Mutating a minibinder against a Streptomyces protease

The target was the nickel-type superoxide dismutase maturation protease from Streptomyces.

Target sequence: MTEQGREPTAPFGVAEVAGPSMYPTLRHGDQLLVHYGARVRPGHIAVLRHPLQQDLLIVKRIVEPREGGWWVLGDNPAAEGDSRVFGAVPPELLLGRVRARYRPRAAAQRSPLALASWAFGAVRPVLCDRSVSRRLRAR

Starting minibinder sequence: MSFSPPSEEELAALARYALRRLLESDADAVVLRLLRDGDDVTYLIAFADDDDDDGDVTYHVVALIGGELYTLALDENGEVKDIRRRR

In silico complex, binder last:
């Protein structure tokens, strides 16, 4: 009855950002290219199951290893709801690494310059950034 | 012709181009933007797989073409190991 021999799922998927916790790096409505099962390191952004509500997916930055898993933070200093609240995230709850983000066009953009500007920036890679750990220490 | 999906040969050619650009760069990933007819953009995203501990390096190219997502896995010589369509 197991999935032995089942067709493999593709190693990539898409997730949509909800809420402000990764602002300004990611914005509400961004669509993320998720590389399932990819190894993470400090500075990477990952999709993970919320440790206290595991049917909820969240997006956070990997900061450092801790006993029991990864310490994760949102990029938005005004938001909470990361490891400061729920502690280290066991590796079993990490779903994948975010490789890129697509930012949909605003419906009101109609000028040729606005369309060109949007098309240029619509897809960007998601970069490693370790400045969040410095913010944690400076508190 | 407005919505014909790209052939596997076309996808492989795009992926090899993106891989070459990645290998020529110092970056962990590249995003290429290819303009068509002035208002369509194809996006190519290329990066190396982080899980290669056997000495065999796999590269991934993700193509967004006409709102459809395609993923390819290649070796360093540009040989395609896998092609998939998403959505």
């Amino acid at each position: 009855m197991t999935e032995q021999g089942r067709e493999p799922t593709a190693p990539f998927g898409v997730a949509e950002v909800a809420g402000p916790s990764m602002y300004p790096t990611l914005r509400h409505g961004d669509q993320l290219l998720v590389h399932y099962g990819a190894r993470v390191r400090p500075g990477h952004i990952a999709v993970l199951r919320h440790p206290l509500q595991q049917d909820l997916l969240i997006v956070k930055r990997i900061v450092e290893p801790r006993e029991g898993g990864w310490w994760v933070l949102g990029d938005n200093p005004a938001a909470e709801g990361d490891s400061r609240v729920f502690g280290a995230v066991p590796p079993e709850l990490l779903l994948g690494r975010v490789r890129a983000r697509y930012r949909p066009r605003a419906a009101a953009q109609r000028s040729p310059l606005a369309l060109a500007s949007w098309a240029f920036g619509a897809v960007r890679p998601v970069l490693c950034d370790r400045s969040v750990s410095r913010r944690l220490r400076a508190r | 012709m407005s919505f014909s999906p790209p052939s596997e040969e076309e996808l492989a050619a795009l992926a090899r181009y993106a891989l070459r650009r990645l290998l020529e760069s110092d970056a962990d990933a590249v995003v290429l933007r290819l303009l068509r007819d002035g208002d369509d953009v194809t996006y190519l995203i290329a990066f190396a797989d982080d899980d290669d501990d056997d000495g065999d390096v796999t590269y991934h190219v993700v193509a967004l073409i006409g709102g459809e997502l395609y993923t390819l896995a290649l070796d360093e010589n540009g040989e395609v190991k896998d092609i998939r369509r998403r959505r």

However plausible they seem, the structures and binding effects described here were computed, not measured.

The first mutant combined R33→M, Y43→I and T71→Y, and predicted affinity fell steeply. On the binder's strands, R33 had hydrogen-bonded to the backbone of target F120 and V123, Y43 to that of A119, and T71 had rested against target F12. Methionine and isoleucine side chains cannot make those bonds, but the mutant could not be placed reliably, so the cause stayed uncertain.

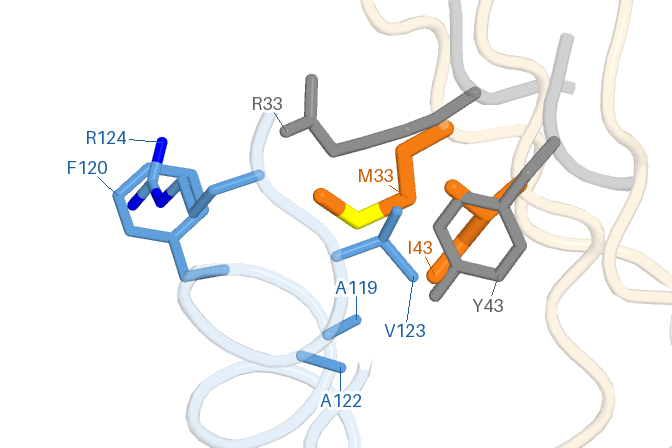
R33→M and Y43→I beside target A119, F120 and V123, with old side chains gray, new ones orange and target residues blue. Throughout, dashed lines are the polar contacts of just the one model drawn; the text goes by what most predictions agree on, which may be fewer bonds.

With V31→W, F47→Q and T71→W, the predicted effect was strongly negative. Binder V31, on the first strand, had nestled against target V123, R124 and P125, while F47, on the second, had covered target F12 and R99. Crowding by tryptophan or loss of the phenyl ring could have mattered, though no dependable structure emerged to show it.

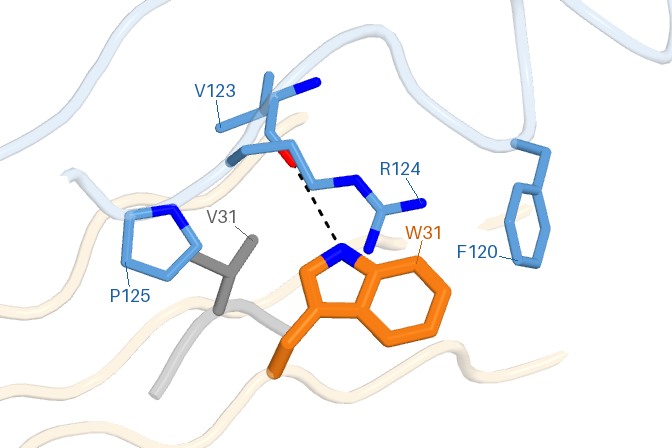
V31→W beside target V123, R124 and P125.

R33→A, H60→Y and R86→L gave a much poorer predicted binder. Alanine could not supply binder R33's hydrogen bonds, while H60 had lain against target F12 and R86 had only grazed it. Again the binding arrangement was too uncertain to interpret, and the starting design remained the parent sequence.

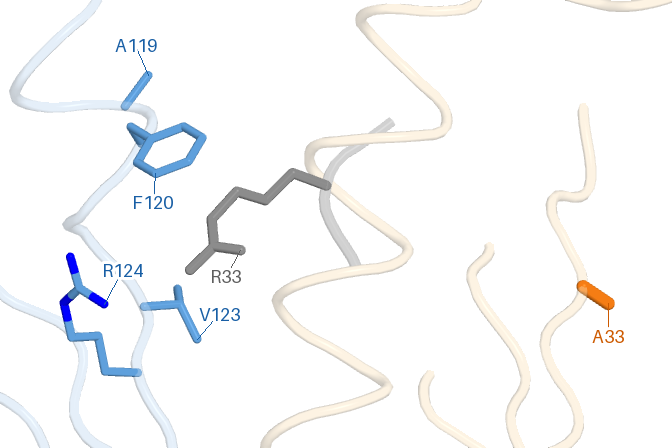
R33→A beside target F120 and V123, with the mutant laid onto the earlier design's pose.

Next came R33→V, Y43→H and R84→H, and predicted affinity rose. The binder shifted on the target. Its V33 traded hydrogen bonds for nonpolar contact with target A119 and F120, while H43 kept the bond to A119's backbone and added contact with W118. Binder H84 lost arginine's bond to the backbone of target P8. Binder A29, L35 and V41 newly met target P125, F120 and W118, respectively, suggesting that broader hydrophobic packing outweighed the lost bonds. This became the parent sequence.

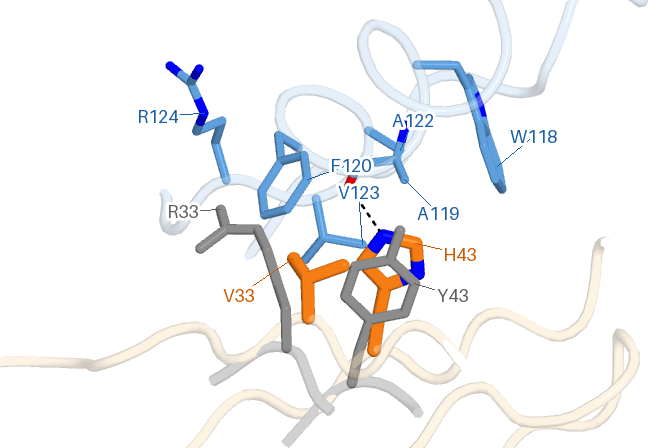
Y43→H and R33→V beside target W118, A119, F120 and V123.

The predicted effect of T71→W with H84→T was negative. On the binder's fourth strand, W71 met target F12 just as threonine had, so its bulk brought no new partner. Binder T84 reached target A10, but F47 lost target L33, which may have cost more.

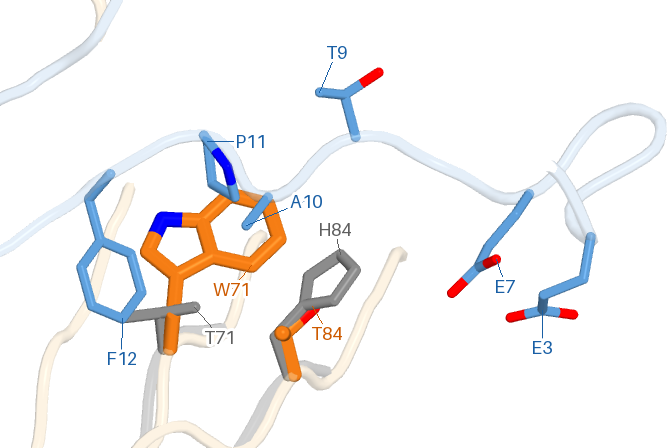
H84→T and T71→W beside target A10, P11 and F12.

Predicted affinity dropped sharply with E8→T, A29→W and L69→Q. Binder position 8, in a helix, made no lasting contact either way. Loop residue W29 added target L127 to alanine's contact with P125, while Q69 set a polar amide near the target's hydrophobic V14 and L33. Binder I45, F47 and R86 lost target P125, L33 and V14, respectively, so the large ring or the amide may have unsettled the sheet's fit.

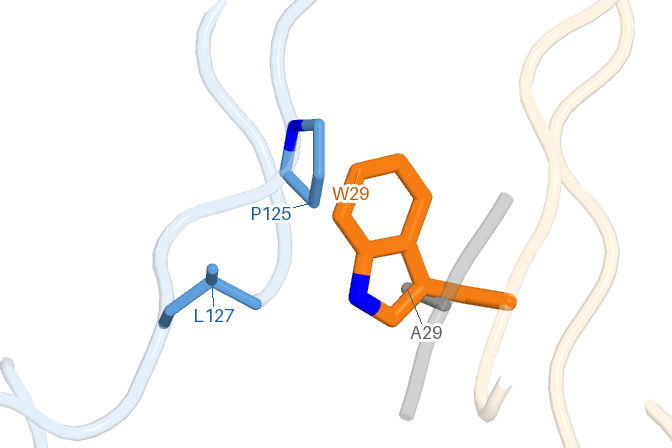
A29→W beside target P125 and L127.

A mutant carrying D39→S, F47→L and L69→H was a far poorer predicted binder. Binder S39, in a loop, loosened its hold on target L115, L47 kept target F12 and R99 but not L33, and H69 merely brushed target V14. The binder also moved, losing contacts with target P125 and Y102. A new salt bridge to target R41 apparently could not offset the thinner hydrophobic packing.

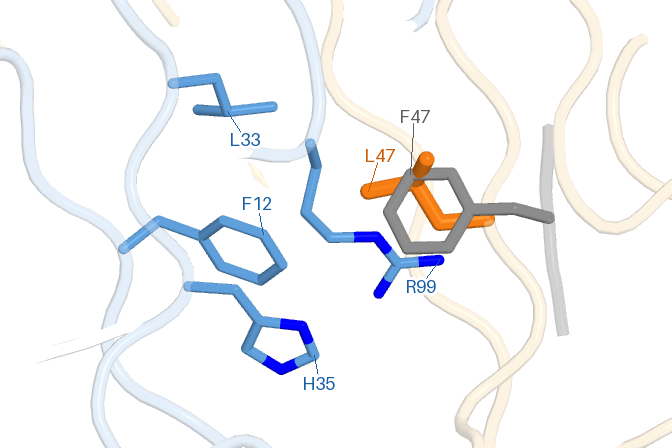
F47→L beside target F12, L33 and R99.

V41→I and R85→E left predicted affinity essentially unchanged. Isoleucine's extra carbon let binder position 41, on the second strand, reach target L115 as well as W118 and A119, but binder L35 lost target F120, perhaps an even trade. Binder position 85 stayed clear of the target. The parent sequence was kept.

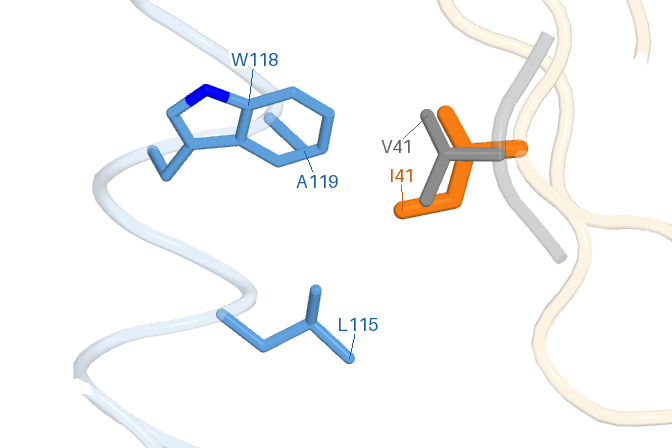
V41→I beside target L115, W118 and A119.

For D28→E with R86→I, the predicted effect was positive. Binder D28 had found no stable partner from its loop, whereas the longer glutamate formed a salt bridge with target R97 and leaned against L127. On the last strand, binder I86 met target F12 where arginine had met V14, pairing a nonpolar side chain with an aromatic ring. Either change could have helped, and both entered the parent sequence.

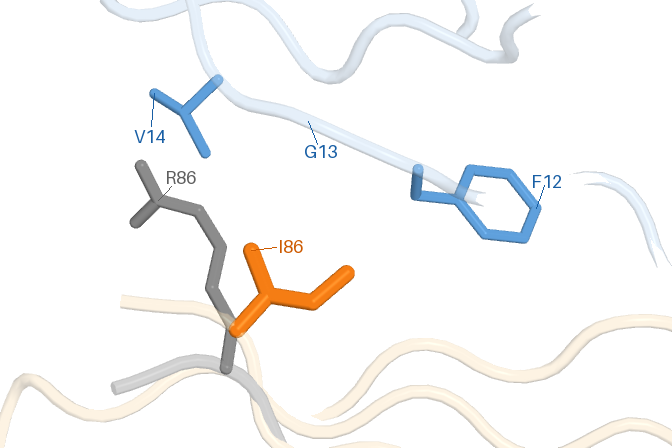
R86→I beside target F12, G13 and V14.

E28→I together with H84→I lowered predicted affinity. Uncharged binder I28 could not pair with target R97 and scarcely reached L127. Binder I84 gained contact with target A10, which seemed too little to replace the salt bridge.

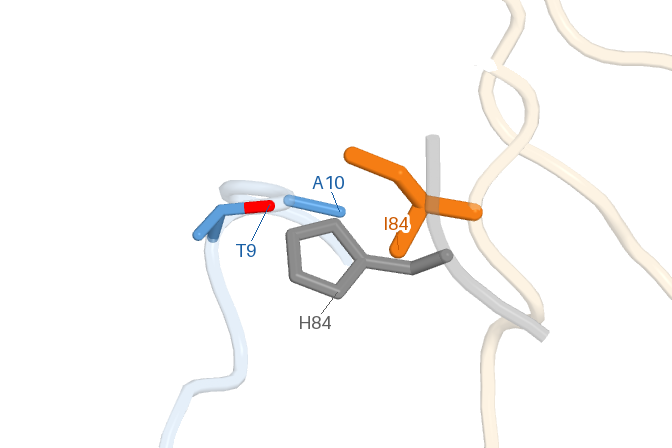
H84→I beside target T9 and A10.

The combination V41→I, I45→L and R85→L had a neutral predicted effect. Binder I41 again reached target L115, but L45, on the same strand, only skimmed target P125 where isoleucine had sat firmly, and F47 lost target L33. With binder position 85 still out of contact, the gain and losses may have cancelled.

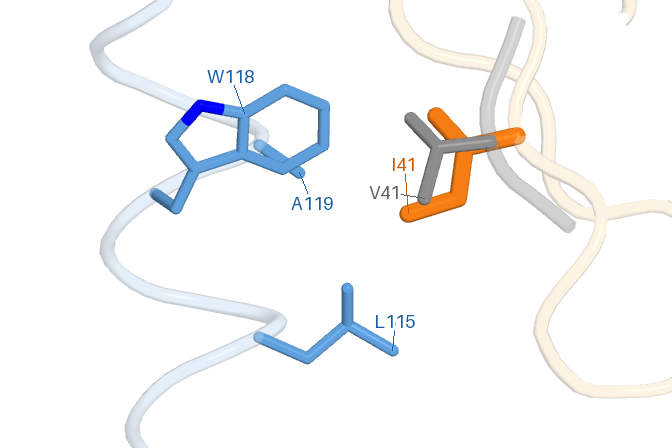
V41→I beside target L115, W118 and A119.

A12→R, A13→R and L69→V produced a better predicted binder. Neither arginine, both in the binder's first helix, held any target residue, and V69 only brushed target V14. The gains lay elsewhere, as binder I86 spread onto target G13 and V14 and R87 hydrogen-bonded to target Q31. The smaller valine may have let the last strand settle closer, although no mutant tested it alone. All three mutations were carried forward.

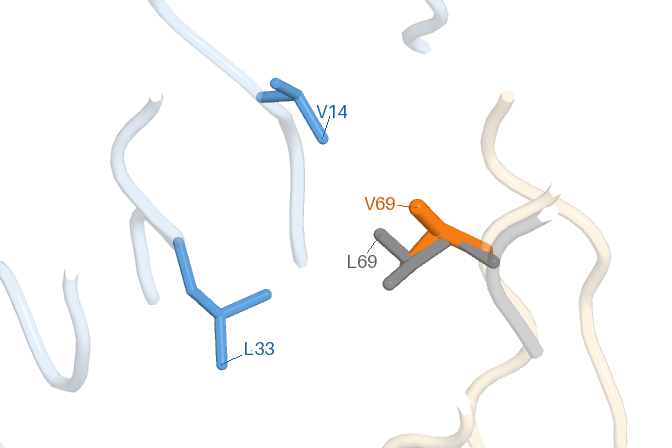
L69→V beside target V14 and L33.

Predicted affinity held steady with T71→S and R85→L. Binder S71 still touched target F12, suggesting that threonine's methyl group was dispensable. Binder L85 gave up only a faint contact with target E7, and I86 slipped off target V14 at no evident cost.

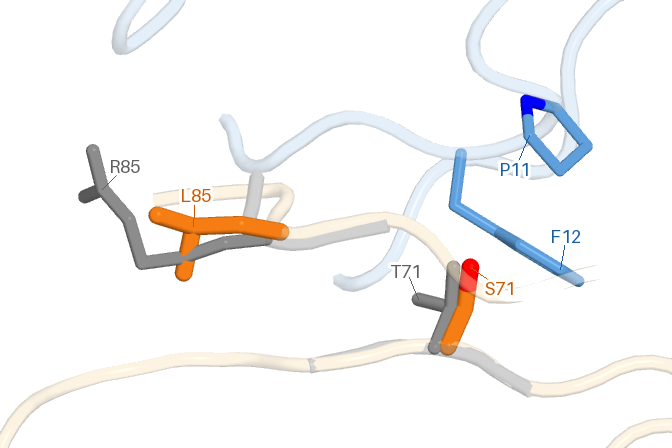
T71→S and R85→L beside target P11 and F12.

With D50→G, V62→T and T71→E, predicted affinity fell. Glycine removed the binder loop's salt bridge from position 50 to target R97, though neighboring D49 picked up target R99. Binder T62 and E71 kept their partners, target L33 and F12, but now presented a hydroxyl and a charge to those hydrophobic side chains. That mismatch was a plausible cause, as were lost contacts with target P11 and V14.

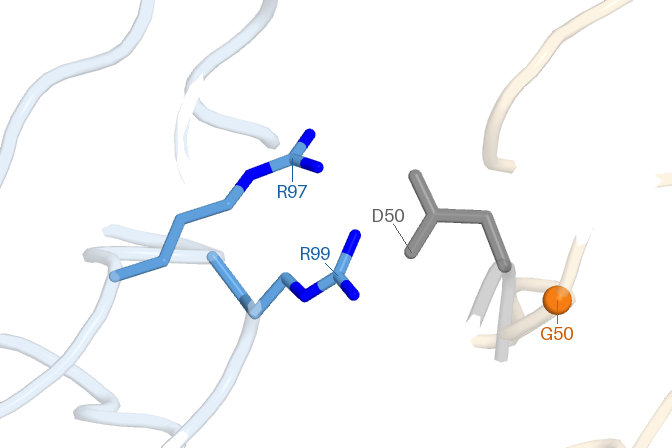
D50→G beside target R97 and R99.

The predicted effect of E28→D, V31→Y and D50→E was heavily negative. Shortening binder residue 28 cost its contacts with target R97 and L127, although E50 bridged to both target R41 and R97. Binder Y31 lay against target P125 instead of V123, and H43 lost target W118 and its bond to A119's backbone. The bulky tyrosine may have pried this part of the sheet away.

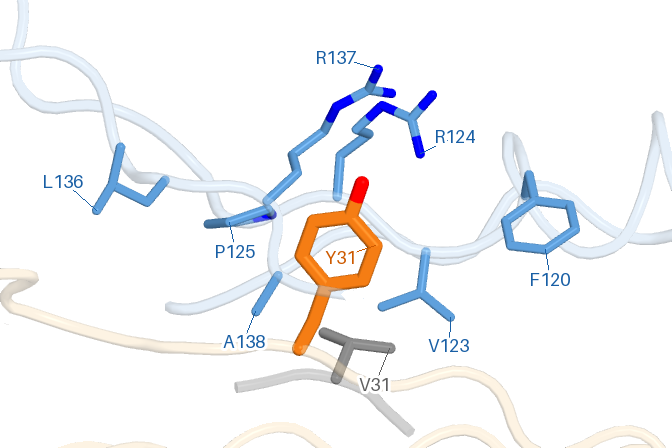
V31→Y beside target V123, R124 and P125.

V31→Q, V33→Y and D39→P made a markedly poorer predicted binder. Binder Q31 and Y33 added hydrogen bonds to the backbone of target V123 and F120, and Y33 also bonded to R124. However, binder P39 lost aspartate's salt bridge to target R105 and its contact with L115, and both V41 and H43 came off target W118. The new bonds seemingly could not make up for the lost packing.

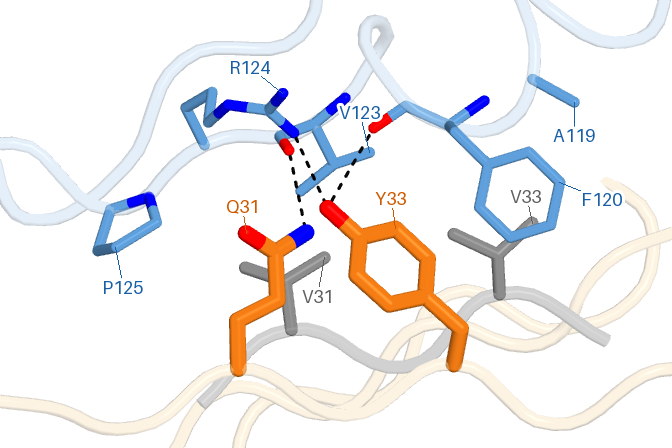
V33→Y and V31→Q beside target F120, V123 and R124.

Introducing D50→W and H60→Y made no real difference to predicted affinity. Binder W50 had no lasting partner, but D49 again paired with target R99, possibly compensating for the lost bridge to R97. On the third strand, binder Y60 kept target F12 and added H35. Tyrosine here was therefore unlikely to explain, by itself, the earlier decline when it accompanied R33→A and R86→L.

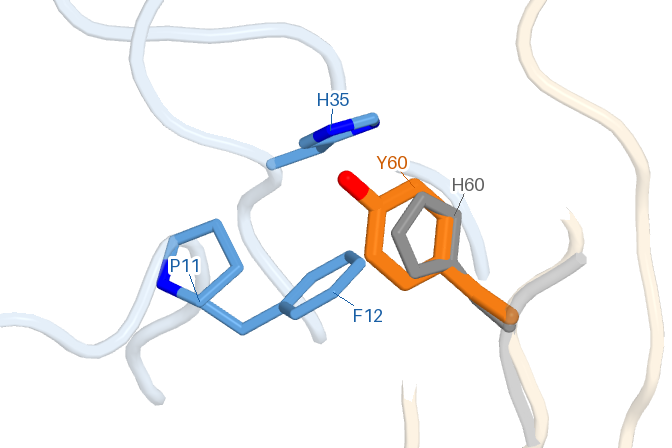
H60→Y beside target F12 and H35.

D39→G, H43→F and D50→E yielded a comparable predicted binder. Binder G39 lost the bridge to target R105, while E50 added one to target R41. Binder F43 could not hydrogen-bond to target A119, but its ring covered W118, A119, A122 and V123. Wider nonpolar contact may have stood in for the bond.

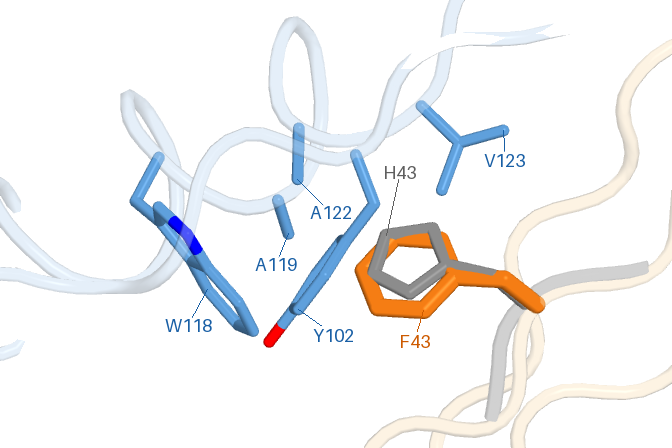
H43→F beside target W118, A119, A122 and V123.

Predicted affinity declined with H43→W, V62→I and I86→F. Binder W43 kept the bond to target A119 and added A122, I62 added target F12, and F86 retained isoleucine's partners. Around them, binder A29 and I45 lost target P125 and V41 lost target W118, though other contacts formed. Enlarging all three side chains may have disturbed the fit, but the contacts gave no clear answer.

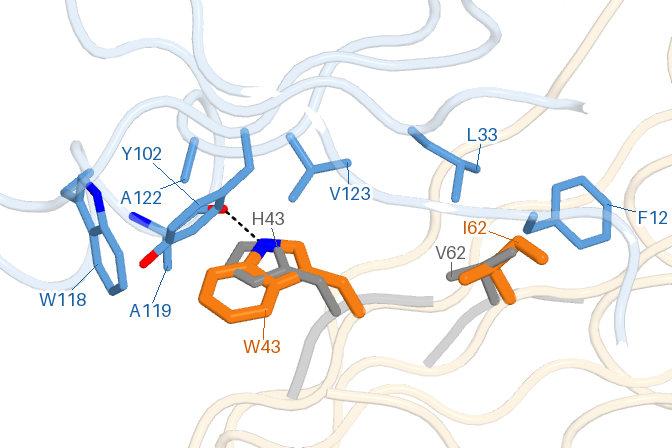
H43→W and V62→I beside target F12, L33, W118 and A119.

The best design was thus the parent sequence carrying A12→R, A13→R, D28→E, R33→V, Y43→H, L69→V, R84→H and R86→I. It was a far better predicted binder than the start, with a confidently modelled interface.

Final sequence: MSFSPPSEEELRRLARYALRRLLESDAEAVVLVLLRDGDDVTHLIAFADDDDDDGDVTYHVVALIGGEVYTLALDENGEVKDIHRIR

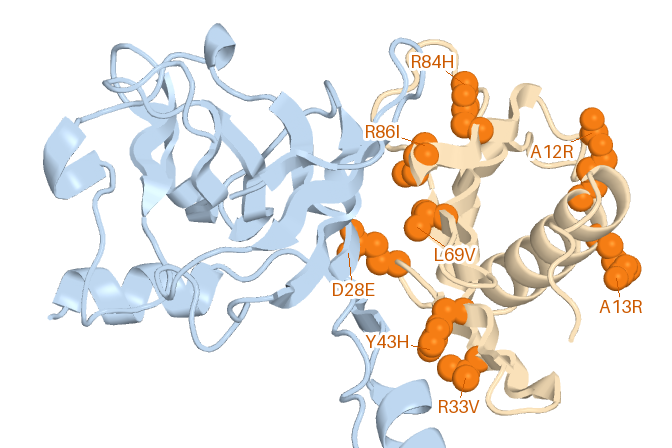
The whole final complex, with the target pale blue, the binder pale orange and side chains that differ from the start as orange spheres.

The predictions favored a binder sheet covering two largely hydrophobic target patches. Against target W118, A119, F120, V123 and P125, they favored compact nonpolar side chains at binder positions 29, 31, 33, 41 and 45, plus a modest ring at 43, either hydrogen-bonding histidine or phenylalanine. Against target F12, V14 and L33, the preferred set was binder F47, V62 and I86, with histidine or tyrosine at 60, valine nearby at 69 and a small residue at 71. Around the edge, they favored glutamate at binder position 28, long enough to reach target R97, while the acids at 39 and 50 appeared more replaceable.

Because mutations came in groups, the warnings were inferences. The predictions argued against bulky aromatics at binder positions 29, 31 and 71, replacing F47, polar substitutions at 62 and 69, and adding hydrogen bonds at the expense of packing against target W118.